# Designing a minibinder for a Flavobacterium WG repeat-containing protein

The target was a WG repeat-containing protein from Flavobacterium.

Target sequence: MRNYLFMLAILGCSFTSYAQNNIEPTAVDLSKKENPAEWILVYAPDGLMGYINREGKEIVPPLFTMIYPFGEYKENWARVEILGDLTGFIDTTGKFVVEPKYEYIEKFGKYREDWALVCIDDQFGFINSQGKEIVPPIYSEIPFINKKE

Starting binder: VLERLIEAFEKADLSQKQRARIAKQLRELARIVFRASRGSPEAERLIRLIGRLEMDPDADRLRDLIRELYETYPDLADAIDAIVEAIEEIVEQ

Predicted starting complex, target first:
Amino acid sequence: MRNYLFMLAILGCSFTSYAQNNIEPTAVDLSKKENPAEWILVYAPDGLMGYINREGKEIVPPLFTMIYPFGEYKENWARVEILGDLTGFIDTTGKFVVEPKYEYIEKFGKYREDWALVCIDDQFGFINSQGKEIVPPIYSEIPFINKKE
Amino acid sequence: VLERLIEAFEKADLSQKQRARIAKQLRELARIVFRASRGSPEAERLIRLIGRLEMDPDADRLRDLIRELYETYPDLADAIDAIVEAIEEIVEQ
Repeated sequence: MRNYLFMLAILGCSFTSYAQNNIEPTAVDLSKKENPAEWILVYAPDGLMGYINREGKEIVPPLFTMIYPFGEYKENWARVEILGDLTGFIDTTGKFVVEPKYEYIEKFGKYREDWALVCIDDQFGFINSQGKEIVPPIYSEIPFINKKE
Repeated sequence: VLERLIEAFEKADLSQKQRARIAKQLRELARIVFRASRGSPEAERLIRLIGRLEMDPDADRLRDLIRELYETYPDLADAIDAIVEAIEEIVEQ
């Protein structure tokens, strides 16, 4: 599992002299920026939603009962919903930032700038702005925590 | 009924549990709108407005949304009524 150093450099570069796997320039960046506004809504035979891009590539697999617009909670996140009324988020590459496991996700910033209240079965916790569960949703109520003076 | 809900909503200091339960009703409303008009640009906008209320409930925005839903989808009035009544009940707990 080679990963990090090359994240930094893959190939091409250091090791060989540099360096070299020039070809990897694919990076040439065939990374066209995905523009979610240009994605085309598609449905699987069971009616679940997904997206393809304008080249026909599947960006969001058709796994969702709902996909919401990007930018409502955070600029590069879109809320998604799966069977069972569970919600989470995908990013602009179509990958999960928050796996759909919560019944309710509130806006960020109500308690702390980078936290959002989450709920499962009337029990509350928090995720942070990177999608990490900071407080597991096992509490019946979490008192407001603010900076008092 | 709508105005009664809104008046109660404006006076309430909603608990975390109440907000989560209201959001569940709003999510059902979004599904109703989605089923009524899949793929419509009008539905997409309304579903986005519903989603904003789910994450941050607000009385004035709820009023405006529900009025627009009645106007846009008169065939759904009974379903909308049921959601409005359910939300009012939650607010008054």

The structures and outcomes described here were all computed, and nothing about binding was measured.

## Helices 2 and 3 against the target's strands

The first mutant changed the binder's Arg21 to Gln and Glu54 to Tyr, and its predicted binding was far weaker than that of the running best, the starting design. Arg21, on helix 2, had formed a salt bridge with the target's Asp122, and Glu54, on helix 3, with the target's Arg79. Neutral replacements could keep neither pairing, and the mutant had no reliable placement on the target.

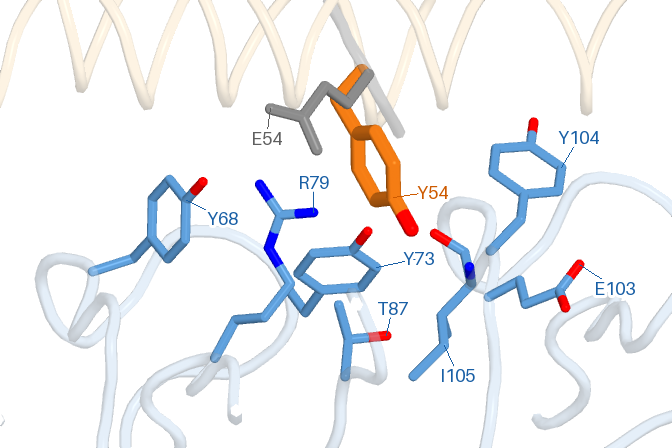
Glu54 to Tyr overlaid on the earlier pose near the target's Arg79 and Tyr104, with the old side chain gray, the new one orange and target residues blue. The close-ups each come from a single predicted structure, whose polar contacts are dashed; the discussion ignores those that don't recur across predictions.

Arg27 to Tyr, Met55 to Arg and Asp56 to Ala together scored far below the running best. Arg27 had paired with the target's Glu81, while Met55 and Asp56, at the end of helix 3, had both touched the target's Lys107. Adding a positive charge and removing a negative one beside that lysine may have been costly, but the docking was too uncertain to tell.

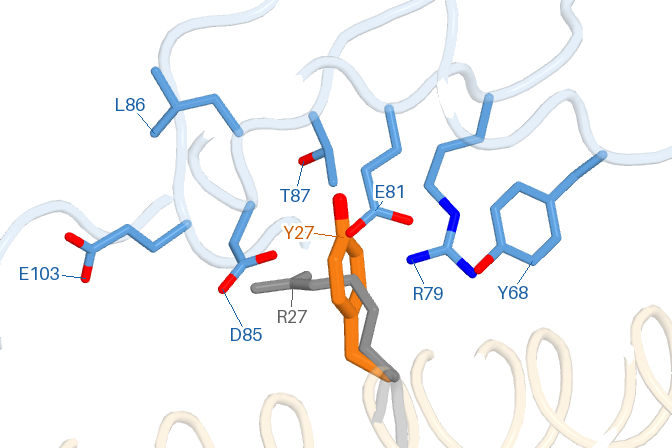
Arg27 to Tyr overlaid on the earlier pose, with the target's Arg79, Glu81 and Asp85.

Changing Ala20 to Glu and Arg38 to Lys was predicted to diminish binding sharply, leaving the binder's position unresolved. Arg38, in a loop, had made no lasting contact, whereas Ala20 had nestled against the target's Tyr104, Cys119 and Phe124. The glutamate was the likelier culprit, since a larger, charged group fits poorly where a methyl meets a nonpolar surface.

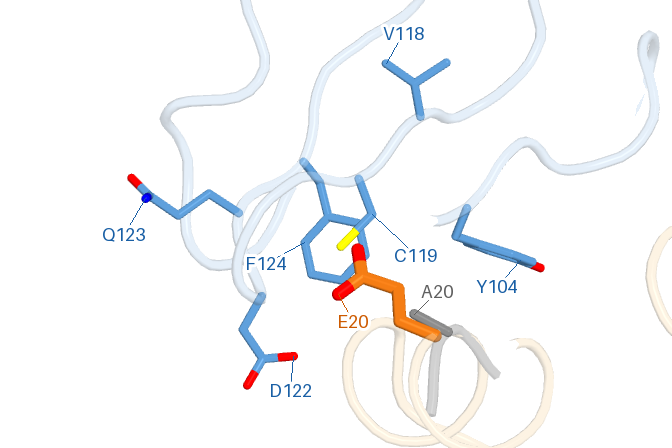
Ala20 to Glu overlaid on the earlier pose, among the target's Tyr104, Cys119 and Phe124.

With Gln16 to Asn and Arg31 to Trp, the design ranked far worse. Gln16 had lain against the target's Leu117 and Phe124, hydrogen bonding to Tyr111 and the backbone of Ile142. Arg31, farther along helix 2, had bridged the target's Glu81 and Asp85. Asparagine has less reach and tryptophan cannot form salt bridges, but no dependable complex emerged to show which mattered.

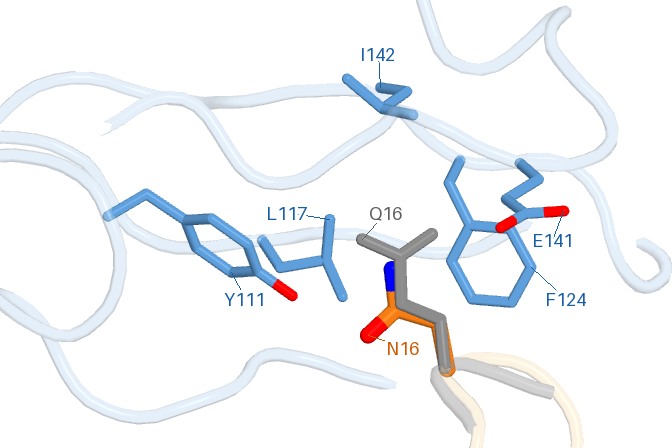
Gln16 to Asn overlaid on the earlier pose, near the target's Tyr111, Leu117, Phe124 and Ile142.

A mutant carrying Ala23 to Tyr, Arg27 to Gln and Glu54 to Lys fell far below the running best, again without a settled binding mode. Ala23 had rested on the target's Tyr104, where an added ring might be crowded. The glutamine gave up the salt bridge to the target's Glu81, and the lysine replaced Arg79's acidic partner with a like charge.

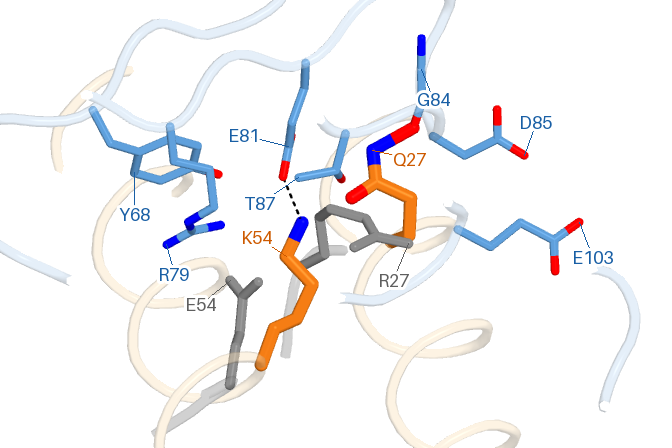
Arg27 to Gln and Glu54 to Lys, with the target's Tyr68, Arg79 and Glu81.

For Arg27 to Tyr, Arg31 to Gly and Arg52 to Glu, predicted binding was much weaker. All three arginines had paired with target acids: Arg27 with Glu81, Arg31 with Glu81 and Asp85, and Arg52 with Glu72. The binder could not be placed with any certainty, plausibly because it had lost this charge matching and gained a helix-weakening glycine.

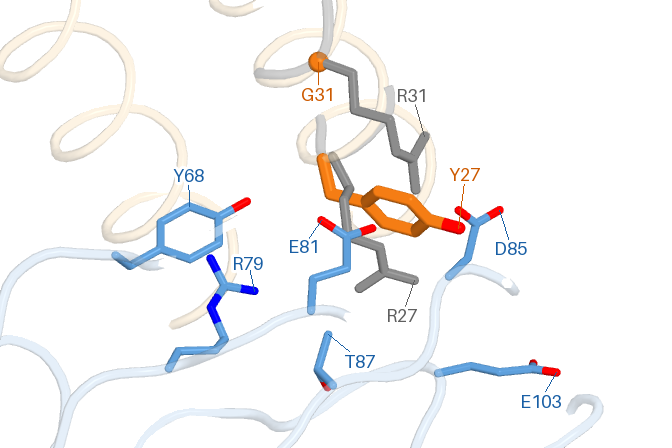
Arg27 to Tyr and Arg31 to Gly overlaid on the earlier pose, near the target's Glu81 and Asp85.

## Around the target's loops

Arg19 to Glu combined with Arg52 to Pro ranked far worse. The arginine at 19 had paired with the target's Glu106 while sitting near Lys110. Glutamate reversed that arrangement and lost a hydrogen bond to Tyr111. Pro52 no longer engaged the target's Glu72, and Met55 lost its backbone hydrogen bond to the target's Lys107, which suggested that proline had disturbed helix 3.

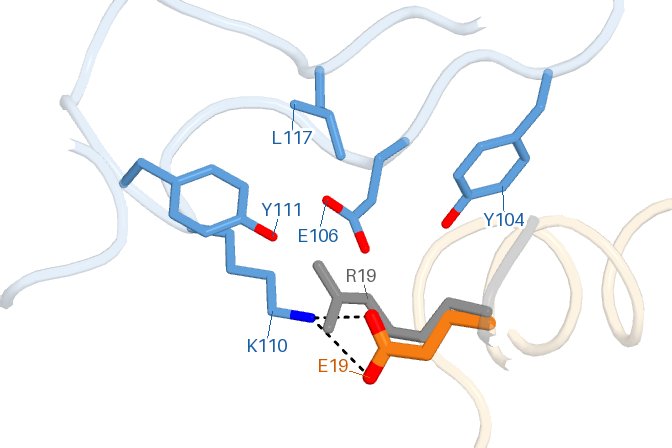
Arg19 to Glu, with the target's Glu106, Lys110 and Tyr111.

The combination of Lys17 to Tyr, Gly39 to Val and Asp56 to Gln was predicted to diminish binding greatly. Lys17 had touched the target's Asp122 and Phe124, Gly39 had only grazed its Tyr43, and Asp56 had paired with its Lys107. No trustworthy docking remained. Losing that salt bridge may have hurt, as may placing a branched residue where a loop had used glycine's flexibility.

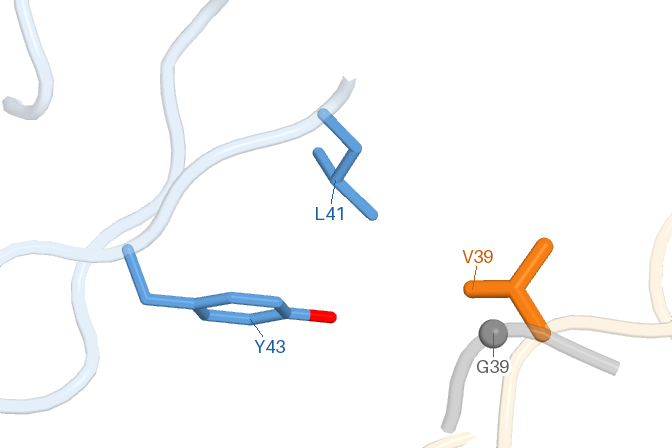
Gly39 to Val overlaid on the earlier pose, near the target's Leu41 and Tyr43.

Lys24 to Arg with Gly51 to Ser was predicted to boost binding, and this mutant became the running best. Lys24 had had no regular partner, but the arginine reached the target's Asp85 in a salt bridge. Gly51, on helix 3, had scarcely met the target's Tyr68, whereas serine sat against it, perhaps filling a small gap. The binder's Ala30 also met Tyr68, and its Arg48 gained a hydrogen bond to the backbone of the target's Phe70. Either mutation could have supplied the gain.

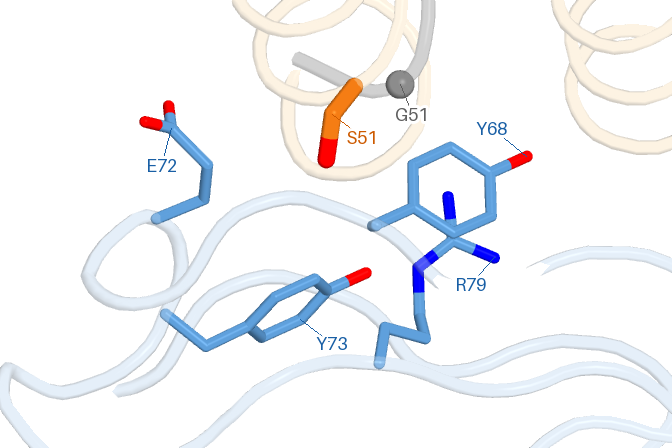
Gly51 to Ser, with the target's Tyr68, Glu72, Tyr73 and Arg79.

On that new background, Arg27 to Ser, Arg48 to Pro and Ala79 to Ser scored far below the running best, with no convincing bound arrangement. Serine at 27 gave up the salt bridge to the target's Glu81, while the binder's Ala79 had lain away from the interface on helix 5. Arg48 had engaged the target's Pro69, Phe70 and Glu72. Proline was the main suspect, since it would forfeit arginine's polar contacts and strain helix 3.

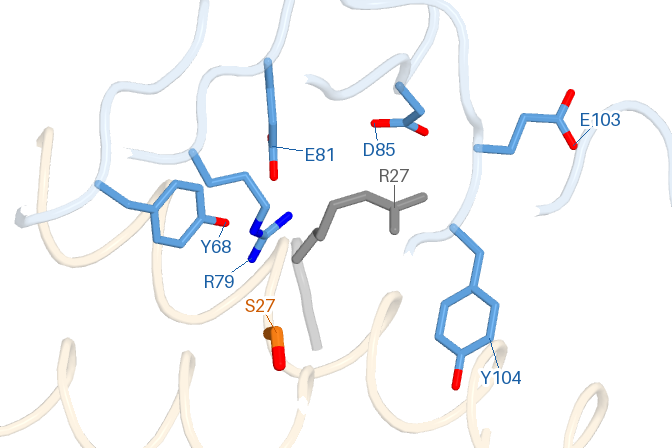
Arg27 to Ser overlaid on the earlier pose, near the target's Arg79, Glu81 and Asp85.

Predicted binding was also far weaker after Arg52 to Lys and Glu54 to Arg. Lysine kept the charge at 52 but not the contact with the target's Glu72. Arg54 hydrogen bonded to the target's Tyr68 and paired with Glu81, yet now faced Arg79 with a like charge. The binder's Arg27 meanwhile lost its own bridge to Glu81, so the new pairing seemed to come at the expense of existing ones.

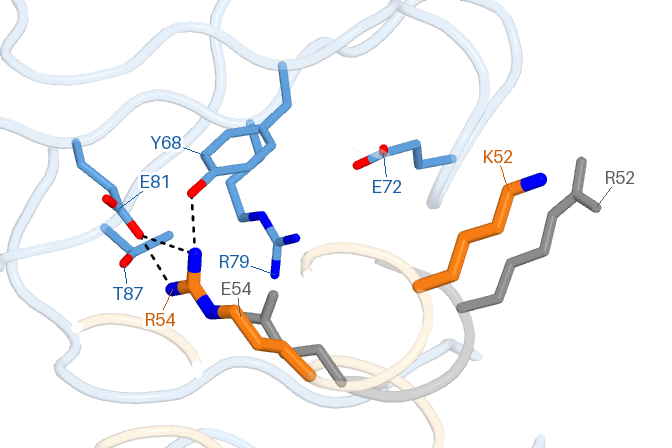
Glu54 to Arg and Arg52 to Lys, with the target's Tyr68, Glu72, Arg79 and Glu81.

## Along the face of helix 2

Lys17 to Val, Arg19 to Trp and Phe34 to Val left the ranking about level, and the running best was retained. Val17 kept contact with the target's Asp122 and added Phe124. Trp19 only brushed the target's Tyr104, giving up the bonds to Glu106 and Tyr111. Val34 lost the target's Leu41 but still lay against Met49 and Met66. None of the three original side chains appeared essential, although gains and losses may have cancelled.

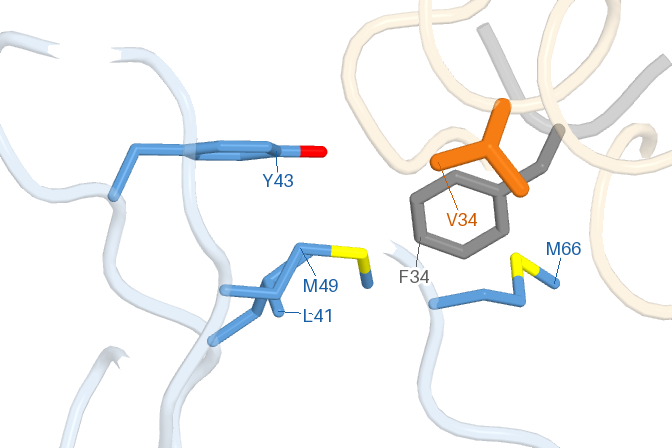
Phe34 to Val, with the target's Leu41, Tyr43, Met49 and Met66.

The mutant with Arg27 to Asn and Phe34 to Trp ranked worse. Asn27 left the target's Glu81 for Tyr73 and Tyr104, and Trp34 left Leu41 and Met49 for Tyr68 and Pro69, keeping Met66. The binder as a whole shifted, pulling its Gln16 off the target's Leu117 and Phe124. The bulky indole may have forced that move.

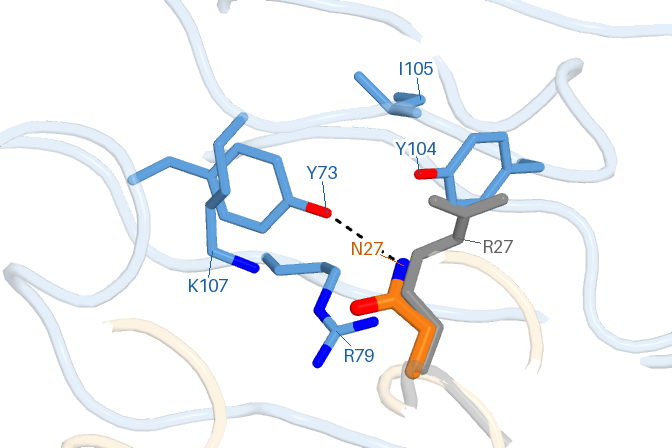
Arg27 to Asn, with the old binder overlaid on the new pose, near the target's Tyr73, Arg79 and Tyr104.

Pairing Arg19 to Gly with Arg24 to Phe was predicted to diminish binding severely. Gly19 kept only a faint contact with the target's Tyr104, and Phe24 touched Asp85 without a salt bridge. On helix 3, Arg48 and Arg52 both lost their bridges to the target's Glu72. Because the Trp19 mutant had tolerated losing that arginine's bonds, a helix loosened by glycine or a ring beside an acid seemed the likelier cause.

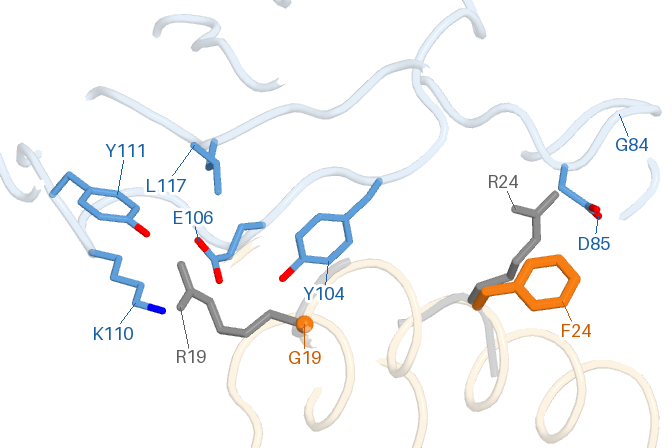
Arg19 to Gly and Arg24 to Phe, with the target's Asp85, Tyr104, Glu106 and Tyr111.

Lys17 to Phe and Arg27 to Lys scored below the running best. Phe17 touched the target's Asp122, as lysine had. Lys27 hydrogen bonded to the target's Thr87 and nearby backbone but lost Glu81 while remaining near Arg79, so it probably kept the repulsion without the compensating salt bridge. The binder's Ala30 and Ile47 also lost contact with the target's Tyr68 and Met66, respectively.

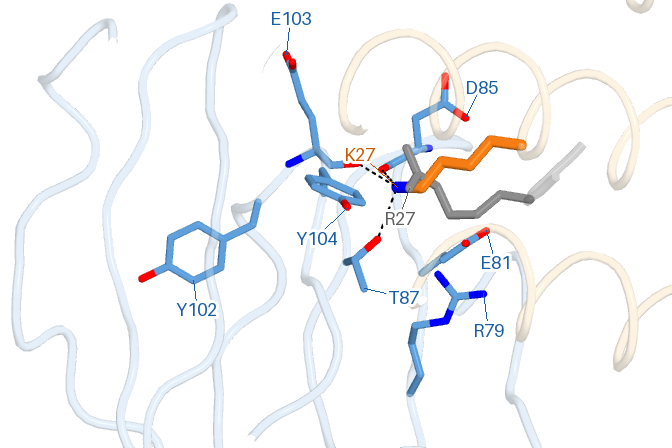
Arg27 to Lys, with the target's Arg79, Glu81, Asp85 and Thr87.

With Arg24 to Lys, Arg27 to Ser and Phe34 to Gln, predicted binding was stronger, and all three were carried into a new running best. Restoring Lys24 gave up the bridge to the target's Asp85, so that bridge was evidently dispensable here. Ser27 hydrogen bonded to the target's Glu81 without placing a positive charge beside Arg79. Gln34 lost the target's Leu41 but stayed against Met49 and Met66 and hydrogen bonded to Tyr43. The credit could not be divided, though Ser27's presence here pointed further toward Pro48 as the trouble in the earlier mutant that had both.

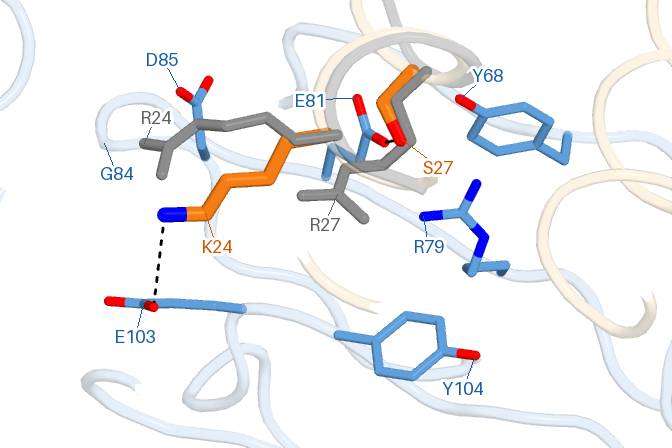
Arg27 to Ser and Arg24 to Lys, with the target's Arg79, Glu81 and Asp85.

Gln16 to Leu, Lys17 to Arg and Val84 to Thr made no appreciable difference to predicted binding and were not kept. Leu16 lost the hydrogen bonds to the target's Tyr111 and Ile142 but kept Leu117 and Phe124 and added Ile145. Arg17 traded contact with the target's Phe124 for a salt bridge to Asp122, and position 84 stayed clear of the target. These new contacts may have offset the lost ones.

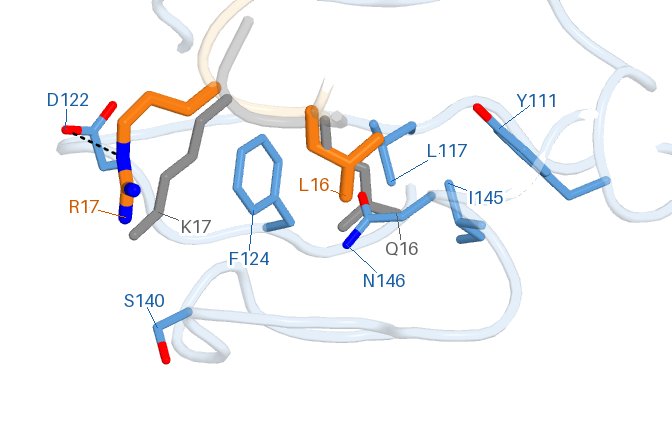
Gln16 to Leu and Lys17 to Arg, with the target's Tyr111, Leu117, Asp122, Phe124 and Ile145.

## What the target wants from a binder

The best design ranked above the start and had a confidently predicted interface. It differed by Arg27 to Ser, Phe34 to Gln and Gly51 to Ser.

Final binder: VLERLIEAFEKADLSQKQRARIAKQLSELARIVQRASRGSPEAERLIRLISRLEMDPDADRLRDLIRELYETYPDLADAIDAIVEAIEEIVEQ

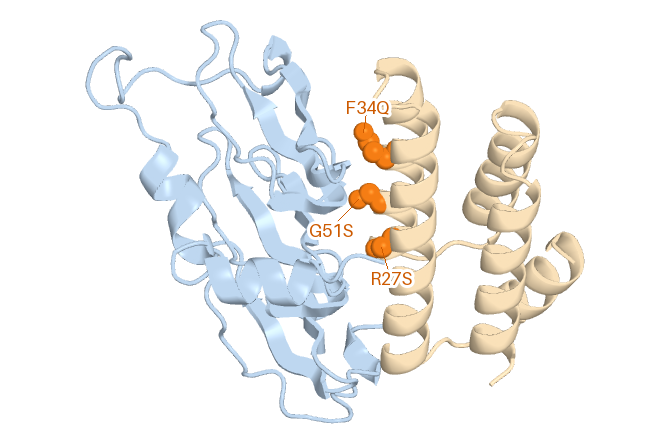
The whole final complex, with the target pale blue, the binder pale orange and side chains that differ from the start as orange spheres.

Every mutant combined mutations, so these preferences are inferences. On helix 2, the predictions favored alanine at 20 and 23 against the target's Tyr104 patch, and glutamine or leucine at 16 over its Leu117 and Phe124. They favored Arg21 facing the target's Asp122 and Arg31 facing Glu81 and Asp85. Serine at 27 could engage the target's Glu81 without challenging Arg79, and glutamine at 34 could both cover the methionines and bond to Tyr43. Positions 17 and 19 allowed some variation.

Along helix 3 and the following loop, the favored design set Ile47 and Ser51 against the target's Tyr68, Arg48 and Arg52 against Glu72, Glu54 against Arg79, and Met55 and Asp56 against Lys107. The predictions argued against introducing proline or glycine into these helices, enlarging the alanines at 20 and 23, placing tryptophan at 34, or giving up the charge pairs at 52, 54 and 56.